# Fitting a nanobody to a PrcB family protein

An arginine sits on a strand of the target, a protease complex subunit PrcB family protein from a Bacillota bacterium, offering both a positive charge and a long side chain to lean against. Leucines, glutamines and a loop tyrosine share the site. Every structure and binding outcome described here is computed rather than measured.

The target: MGILCEVPFSTVDRVGRRQPGFSVVLSRKELVQLWAGLWQPPALPTIDFSRSCLVAAFMGEQPTGGYSVTITRIQAYERQVLVDLMVKKPAEDDPVPLVATFPGHLVEAPLDALPRGDVQFLFRGQEGPLGQLEVSL

The starting nanobody: EVQLQESGGGLVQAGGSLRLSCAASGRTDSIIVVGWFRQAPGKEREFVAEISWSGDSTYYADSVKGRFTISRDNAKNTVYLQMNSLKPEDTAVYYCAALAADNPLNYYWGQGTQVTVSS

The predicted pose of the binder on its target:
Amino acid sequence: MGILCEVPFSTVDRVGRRQPGFSVVLSRKELVQLWAGLWQPPALPTIDFSRSCLVAAFMGEQPTGGYSVTITRIQAYERQVLVDLMVKKPAEDDPVPLVATFPGHLVEAPLDALPRGDVQFLFRGQEGPLGQLEVSL
Amino acid sequence: EVQLQESGGGLVQAGGSLRLSCAASGRTDSIIVVGWFRQAPGKEREFVAEISWSGDSTYYADSVKGRFTISRDNAKNTVYLQMNSLKPEDTAVYYCAALAADNPLNYYWGQGTQVTVSS
Repeated sequence: MGILCEVPFSTVDRVGRRQPGFSVVLSRKELVQLWAGLWQPPALPTIDFSRSCLVAAFMGEQPTGGYSVTITRIQAYERQVLVDLMVKKPAEDDPVPLVATFPGHLVEAPLDALPRGDVQFLFRGQEGPLGQLEVSL
Repeated sequence: EVQLQESGGGLVQAGGSLRLSCAASGRTDSIIVVGWFRQAPGKEREFVAEISWSGDSTYYADSVKGRFTISRDNAKNTVYLQMNSLKPEDTAVYYCAALAADNPLNYYWGQGTQVTVSS
């Protein structure tokens, strides 16, 4: 029986793309591919993929401002990695810009805190499960 | 497969307390976490609290932090939600949910138990 362990992480950037979804980036090639799809991408970050991976969550295109997605917690368990998200939406009467936005959150996590082999990354929000990725670590 | 059965819901006045129970059966050795969600009429289902099946990890939604306590009794395969200082906005159907390694794409869900908090 395994133990659920906290995984430390740090923000790389808060940028997004048109399509919602999740990514786990394990190489510079994958990073370049992810960056090419971003909405107004910033400079390509330097990440040491021998020690780290990038975990990304994207809300996709939203009709107004006032939306955000934040990775708040990462936990490792045997062959699963649980990634918790806080998704915020504007209240009905909040004043928001009437312009499309592309919320996303990209974090760097240490590989030595993650399980090895075939791993499922499970993404969860306040309303329940949102998706998963199979990843070879 | 995991089966979940909630109990302990009911009608209570604001400021009161209730304790919900969630009994797990089946392949309980595959469970990673068990938690509670709630859904009020016309609203999206929302996370309330969760506890790891082993170890001491707990987590709470901001709206219930300090008022609700999640705990477990592994000898009984049961998770509890102690709800104190209840407010009318806590009125909802409360669902127990388990995330298990044998079905990681979806939670196992209980049938739900109604909690009604009158003003």

Numbering runs sequentially along each chain, without an antibody scheme. The arginine is target Arg124, which initially forms a salt bridge with binder Glu50 and a hydrogen bond with binder Tyr107. Each candidate is made from, and compared with, the best design so far, called the incumbent.

## 1. E50Y and S54F

What happens when E50Y and S54F put aromatic rings into CDR2? The candidate is predicted to bind far worse and is dropped. Binder Glu50 pairs with target Arg73 and Arg124, while Ser54 touches target Met1 and hydrogen-bonds to the Gly2 backbone. Neither replacement can reproduce that polar chemistry, a plausible cause, but no reliable binding pose emerges to show their contacts.

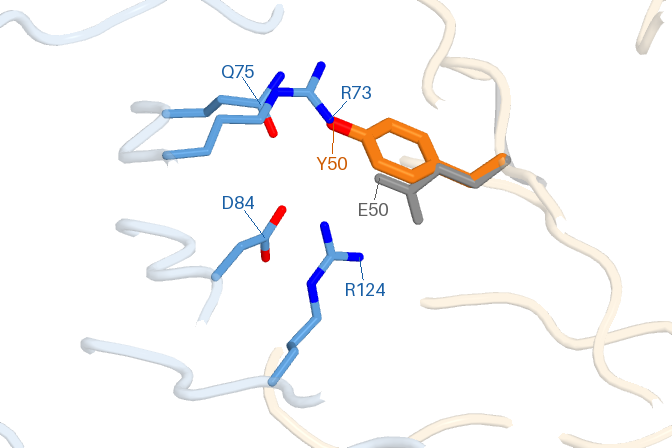
E50Y is overlaid on the earlier pose, with the old side chain gray, the new one orange, and target Arg73, Gln75, Asp84 and Arg124 blue. Here and below, any dashes link polar atoms that lie close in one sampled model; the text follows the consensus of the predictions, so the two can differ.

## 2. L99F and Y107F

How does CDR3 take to phenylalanine, through L99F and Y107F? The modelled interface deteriorates sharply, and the starting design stays. Binder Leu99 rests against target Leu82, and Tyr107 meets target Pro129 as well as Arg124. Removing the tyrosine hydroxyl may cost the hydrogen bond to Arg124, although the candidate's placement is uncertain and either mutation could be responsible.

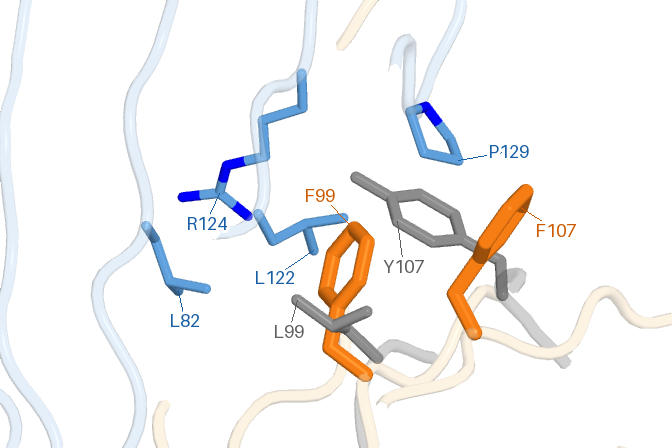
L99F and Y107F appear with target Leu82, Leu122, Arg124 and Pro129.

## 3. S52R and S54E

What if S52R and S54E bring opposite charges into CDR2? This candidate comes out far behind in the prediction and is set aside. Binder Ser52 lies against target Leu4, and Ser54 against the target's first residues. Long, charged side chains might crowd this stretch, but there is no dependable structure to confirm it.

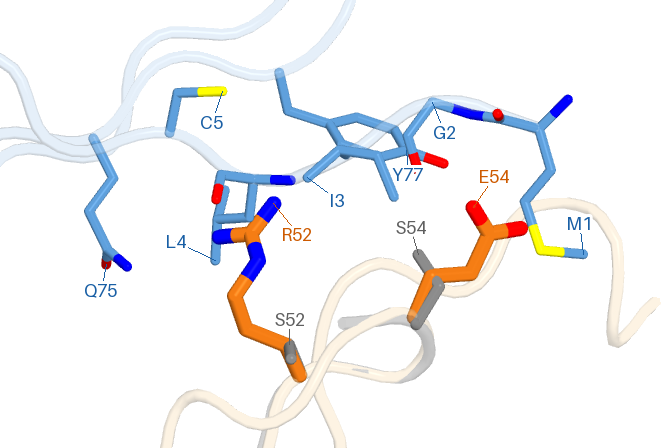
S52R and S54E are overlaid on the earlier pose near target Met1, Gly2, Leu4 and Tyr77.

## 4. S54R and L99Y

How do S54R in CDR2 and L99Y in CDR3 fare together? They are predicted to improve binding, and both pass into the new incumbent. Binder Tyr99 keeps leucine's contact with target Leu82 and also reaches Gln80 and Leu122, while binder Pro104 loses touch with Leu122. Arg54 still meets target Met1 but gives up the hydrogen bond to Gly2. The ring's wider coverage of the strands may explain the gain, though the mutations are not tested separately.

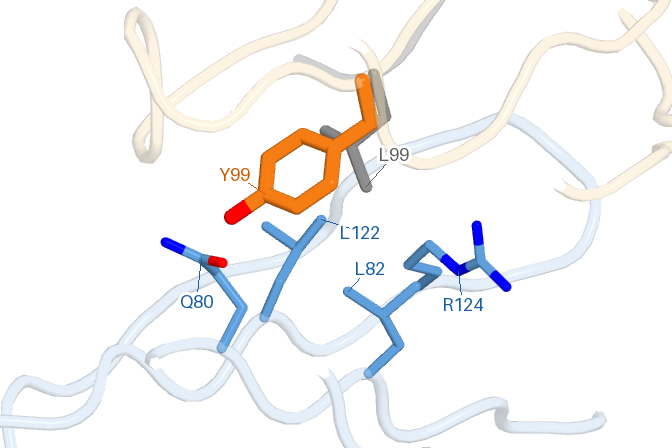
L99Y is shown among target Gln80, Leu82, Leu122 and Arg124.

## 5. I32S and L105F

What follows from shrinking a CDR1 residue with I32S while enlarging a CDR3 residue with L105F? The result is expected to be a much weaker binder, so neither is kept. Binder Ile32 nestles against target Tyr77 and Gln80, and Leu105 against target Gln132. Serine may offer too little nonpolar surface, or phenylalanine too much bulk; the candidate cannot be positioned well enough to tell.

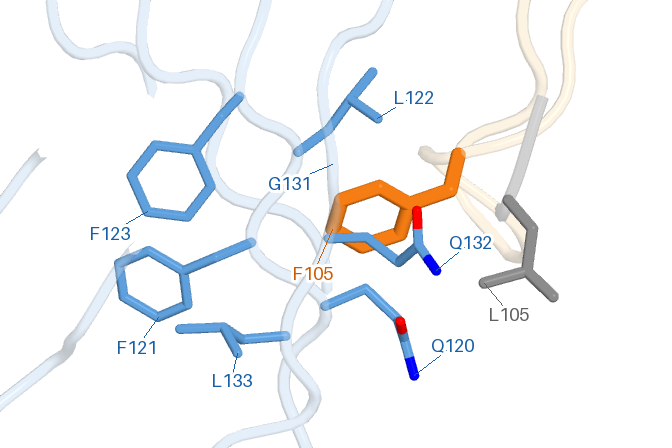
L105F is superimposed on the earlier pose beside target Leu122, Gly131 and Gln132.

## 6. Y99D and N106A

Do the smaller CDR3 side chains of Y99D and N106A suit the site? They are predicted to impair binding severely, and the incumbent stands. Binder Tyr99 covers target Gln80, Leu82 and Leu122, whereas Asn106 only grazes target Pro129. The new contacts are unresolved, but a short, charged aspartate facing leucines seems the likelier problem.

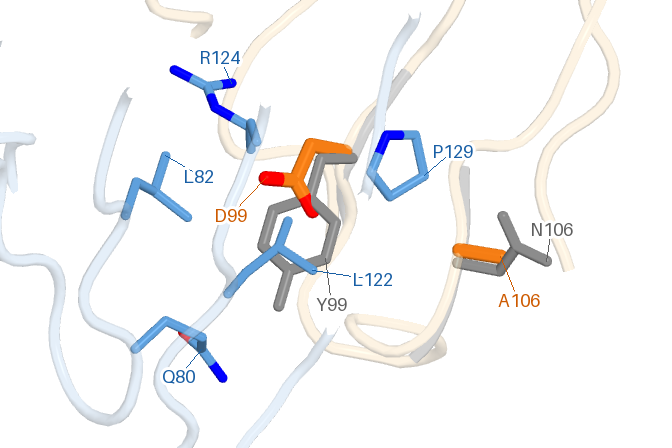
Y99D and N106A are laid over the earlier pose with target Gln80, Leu82, Leu122 and Pro129.

## 7. Y59E and Y99P

Can tyrosines in CDR2 and CDR3 be exchanged through Y59E and Y99P? The candidate falls far behind in the prediction and is discarded, with no trustworthy pose. It lacks both the ring that lies along target Arg73 and the ring over Leu82 and Leu122. Proline also restricts the backbone, so a distorted CDR3 could add to the loss.

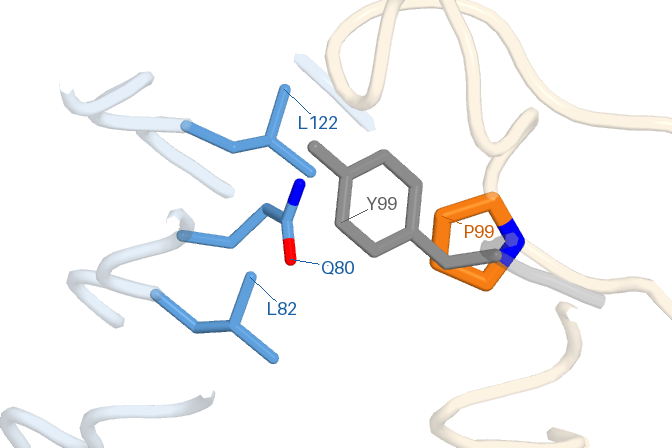
Y99P is overlaid on the earlier pose next to target Gln80, Leu82 and Leu122.

## 8. Y99W

What does a larger ring do in CDR3, with Y99W alone? The modelled interface improves, and this candidate becomes the incumbent. Binder Trp99 retains target Leu82 and Leu122, leaves Gln80, and extends to Phe123, Arg124 and Pro129. Its broad indole probably suits a surface made of leucines, proline and the flank of an arginine.

The pose also shifts. Binder Ile32 gains target Leu82, Arg54 gains target Tyr77, and Ser57 gains target Leu4. In the binder's framework, Phe37 and Glu44 stop packing against target Glu127, and Phe37 also leaves Gly128. The gain belongs to this mutation, but may partly act through that rearrangement.

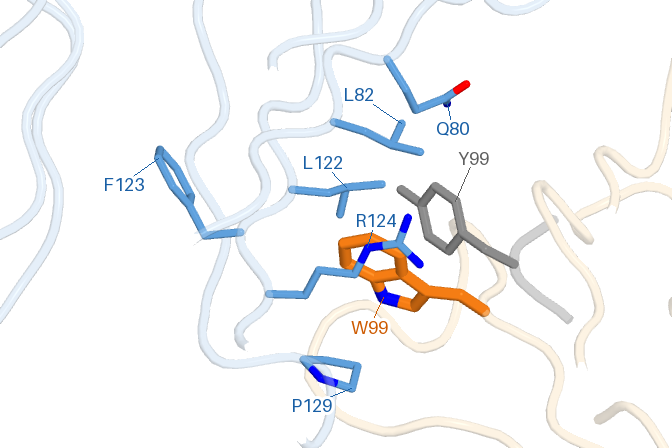
Y99W is drawn with target Gln80, Leu82, Leu122, Phe123, Arg124 and Pro129.

## 9. Y59S and A101G

How does trimming CDR2 and CDR3 with Y59S and A101G turn out? Predicted binding is much worse, leaving the incumbent in place. Binder Tyr59 by now only brushes target Arg73, and Ala101 hydrogen-bonds to target Gln120 through its backbone, which glycine could also do. These contacts do not explain the loss, and the new pose is unreliable; added loop flexibility is one possibility.

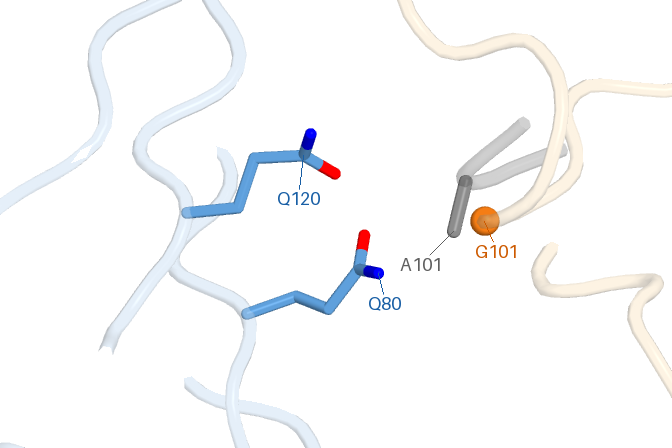
A101G is shown with target Gln80 and Gln120.

## 10. I32H

Does CDR1 accommodate an imidazole ring through I32H? This mutation alone is predicted to impair binding greatly, and it is not retained. Binder Ile32 fits against target Tyr77, Gln80 and Leu82. Histidine is flatter and more polar, so it presumably matches this patch less well than a branched hydrocarbon, though its own contacts remain uncertain.

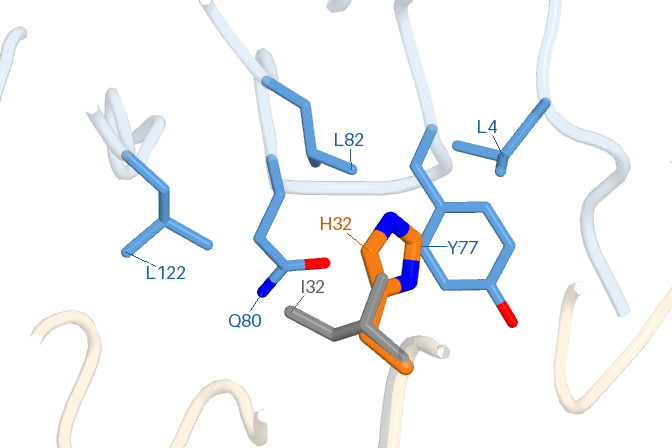
I32H is superimposed on the earlier pose among target Leu4, Tyr77, Gln80 and Leu82.

## 11. E50Q and P104N

What comes of introducing amides with E50Q in CDR2 and P104N in CDR3? The candidate is expected to be a far weaker binder and goes no further. Binder Glu50 now forms its salt bridge with target Arg124 alone, and Pro104 leans on target Gln132. Glutamine removes the charge and asparagine loosens the backbone, either of which could explain why no convincing complex appears.

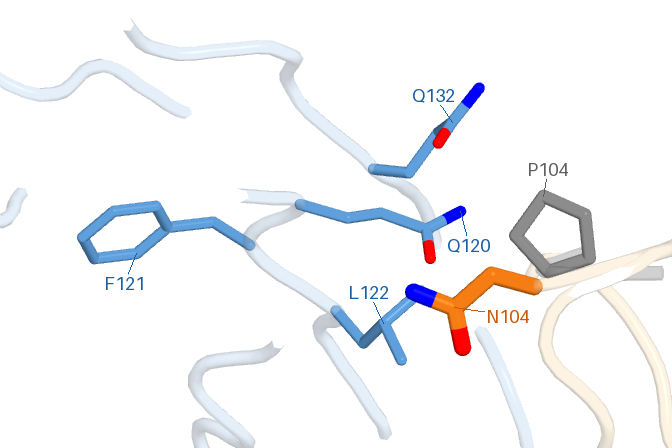
P104N is laid over the earlier pose near target Gln120, Leu122 and Gln132.

## 12. S52R

How does S52R behave as the only change, in the present CDR2? The modelled interface deteriorates badly, so serine stays. Binder Ser52 sits against target Leu4, and with arginine the nanobody finds no well-defined position. Unlike candidate 3, this isolates the mutation, suggesting that the spot has little tolerance for a long, positively charged side chain.

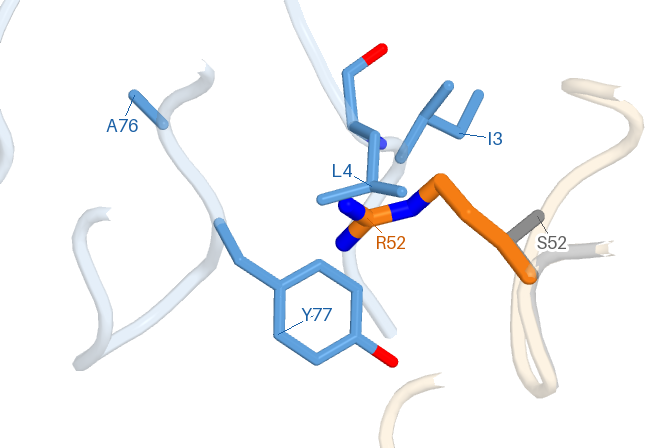
S52R is overlaid on the earlier pose beside target Ile3, Leu4, Ala76 and Tyr77.

## 13. G55S and Y107D

Where do G55S in CDR2 and Y107D in CDR3 lead? The pair comes out far behind in the prediction and is abandoned. Binder Gly55 scarcely meets target Gly2 and Ile3, while Tyr107 now lies over target Gly128 and Pro129. Aspartate probably cannot replace that flat surface, and serine might strain the CDR2 turn, but no credible pose settles the matter.

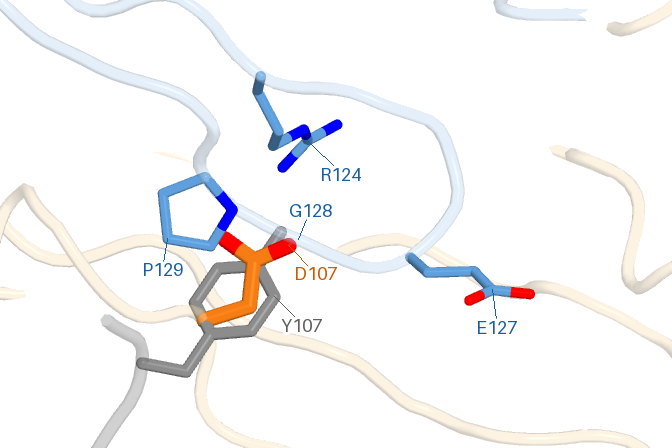
Y107D appears with target Arg124, Glu127, Gly128 and Pro129.

## 14. N106V and Y107S

What about changing neighbours in CDR3, with N106V and Y107S? This candidate is predicted to bind far worse, and the incumbent is unchanged. Binder Asn106 makes only glancing contact with target Pro129, so losing the Tyr107 ring from Gly128 and Pro129 is the more natural suspect. With the new arrangement uncertain, valine could also contribute.

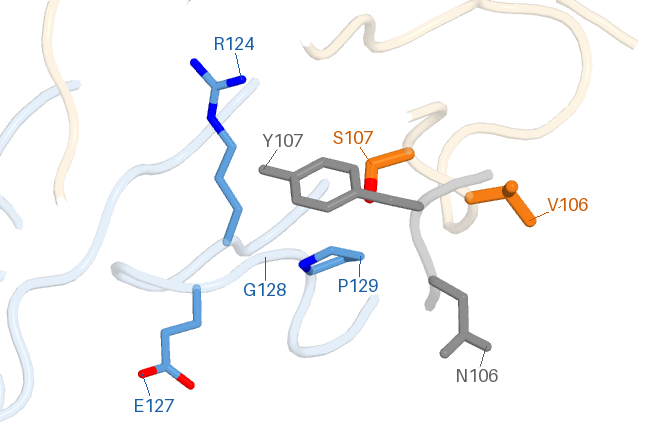
N106V and Y107S are drawn beside target Arg124, Glu127, Gly128 and Pro129.

## 15. I32N and Y107Q

Can neutral polar residues serve in CDR1 and CDR3, through I32N and Y107Q? A much weaker binder is expected, and both mutations are left behind. Binder Ile32 covers target Tyr77, Gln80 and Leu82, and Tyr107 covers target Gly128 and Pro129. The amides cannot be placed reliably; their preference for water may make them poor substitutes at either patch.

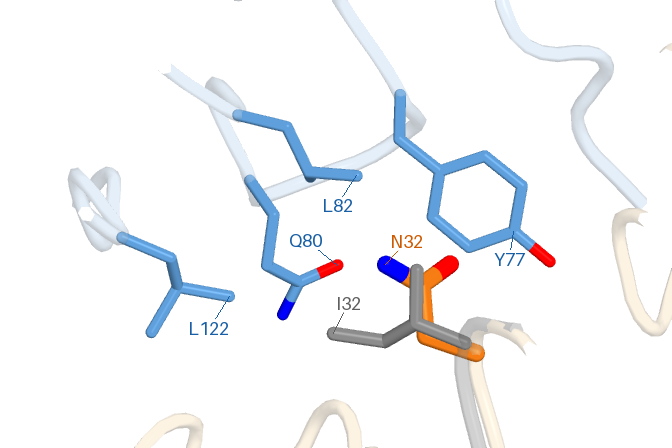
I32N is superimposed on the earlier pose with target Tyr77, Gln80, Leu82 and Leu122.

## 16. S57N and N106D

What is the effect of S57N in CDR2 with N106D in CDR3? The candidate comes out ahead in the prediction and replaces the incumbent. Binder Asn57 keeps serine's contact with target Leu4 and adds a hydrogen bond to its backbone, a natural partner for an amide. Asp106, like the asparagine before it, just skims target Pro129. The new bond is a plausible explanation, but the added charge may matter too.

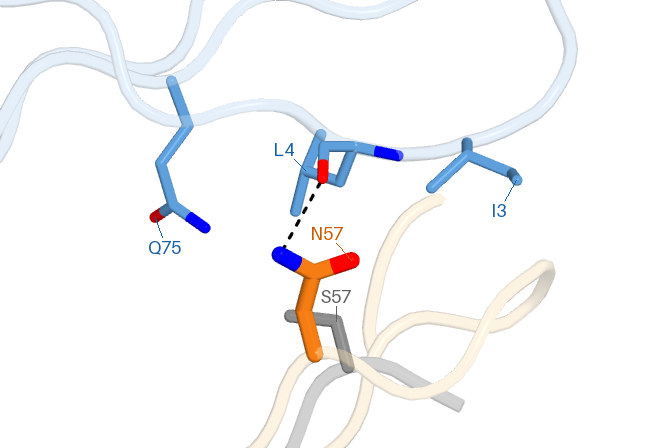
S57N is shown with target Ile3, Leu4 and Gln75.

## What this target wants from a binder

Candidate 16 is the best design overall. It carries S54R, S57N, L99W and N106D relative to the start, and is predicted to bind far better, with a confidently modelled interface.

Its sequence: EVQLQESGGGLVQAGGSLRLSCAASGRTDSIIVVGWFRQAPGKEREFVAEISWRGDNTYYADSVKGRFTISRDNAKNTVYLQMNSLKPEDTAVYYCAAWAADNPLDYYWGQGTQVTVSS

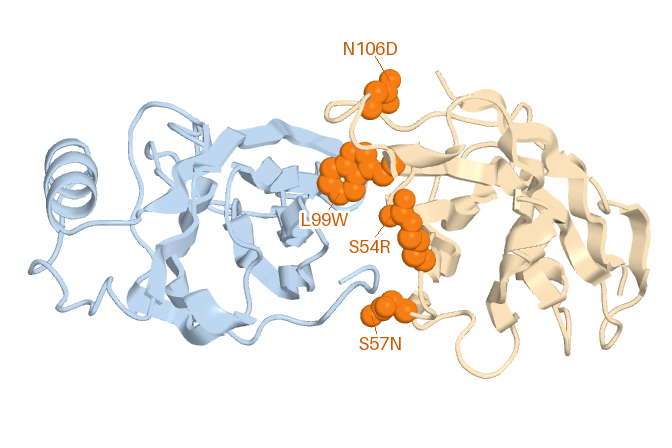
The final complex shows the target in pale blue and the binder in pale orange, with side chains that differ from the start as orange spheres.

The predictions favor a broad aromatic side chain at binder position 99, with tryptophan spanning target Leu82, Leu122, Phe123, Arg124 and Pro129. They also favor keeping a branched hydrophobic residue at 32 against target Gln80 and Leu82, and a small one at 52 beside target Leu4. Single mutations support each of these preferences.

Paired mutations give more tentative support to an acid at binder position 50 for the salt bridge to target Arg124, and a tyrosine at 107, which in the final model hydrogen-bonds to that arginine and covers Gly128 and Pro129. In CDR2, Asn57 bonds to the target's Leu4 backbone, Arg54 bonds to target Tyr77, and Tyr59 rests on target Arg73. In CDR3, Ala101, Pro104 and Leu105 meet target Gln120, Gln132 and Gly131, respectively.

The predictions argue against arginine at binder position 52, polar replacements at 32 and, less directly, neutralizing Glu50 or removing the rings at 99 and 107. They favor a binder that covers the target's leucines while giving Arg124 both a charged partner and aromatic neighbours.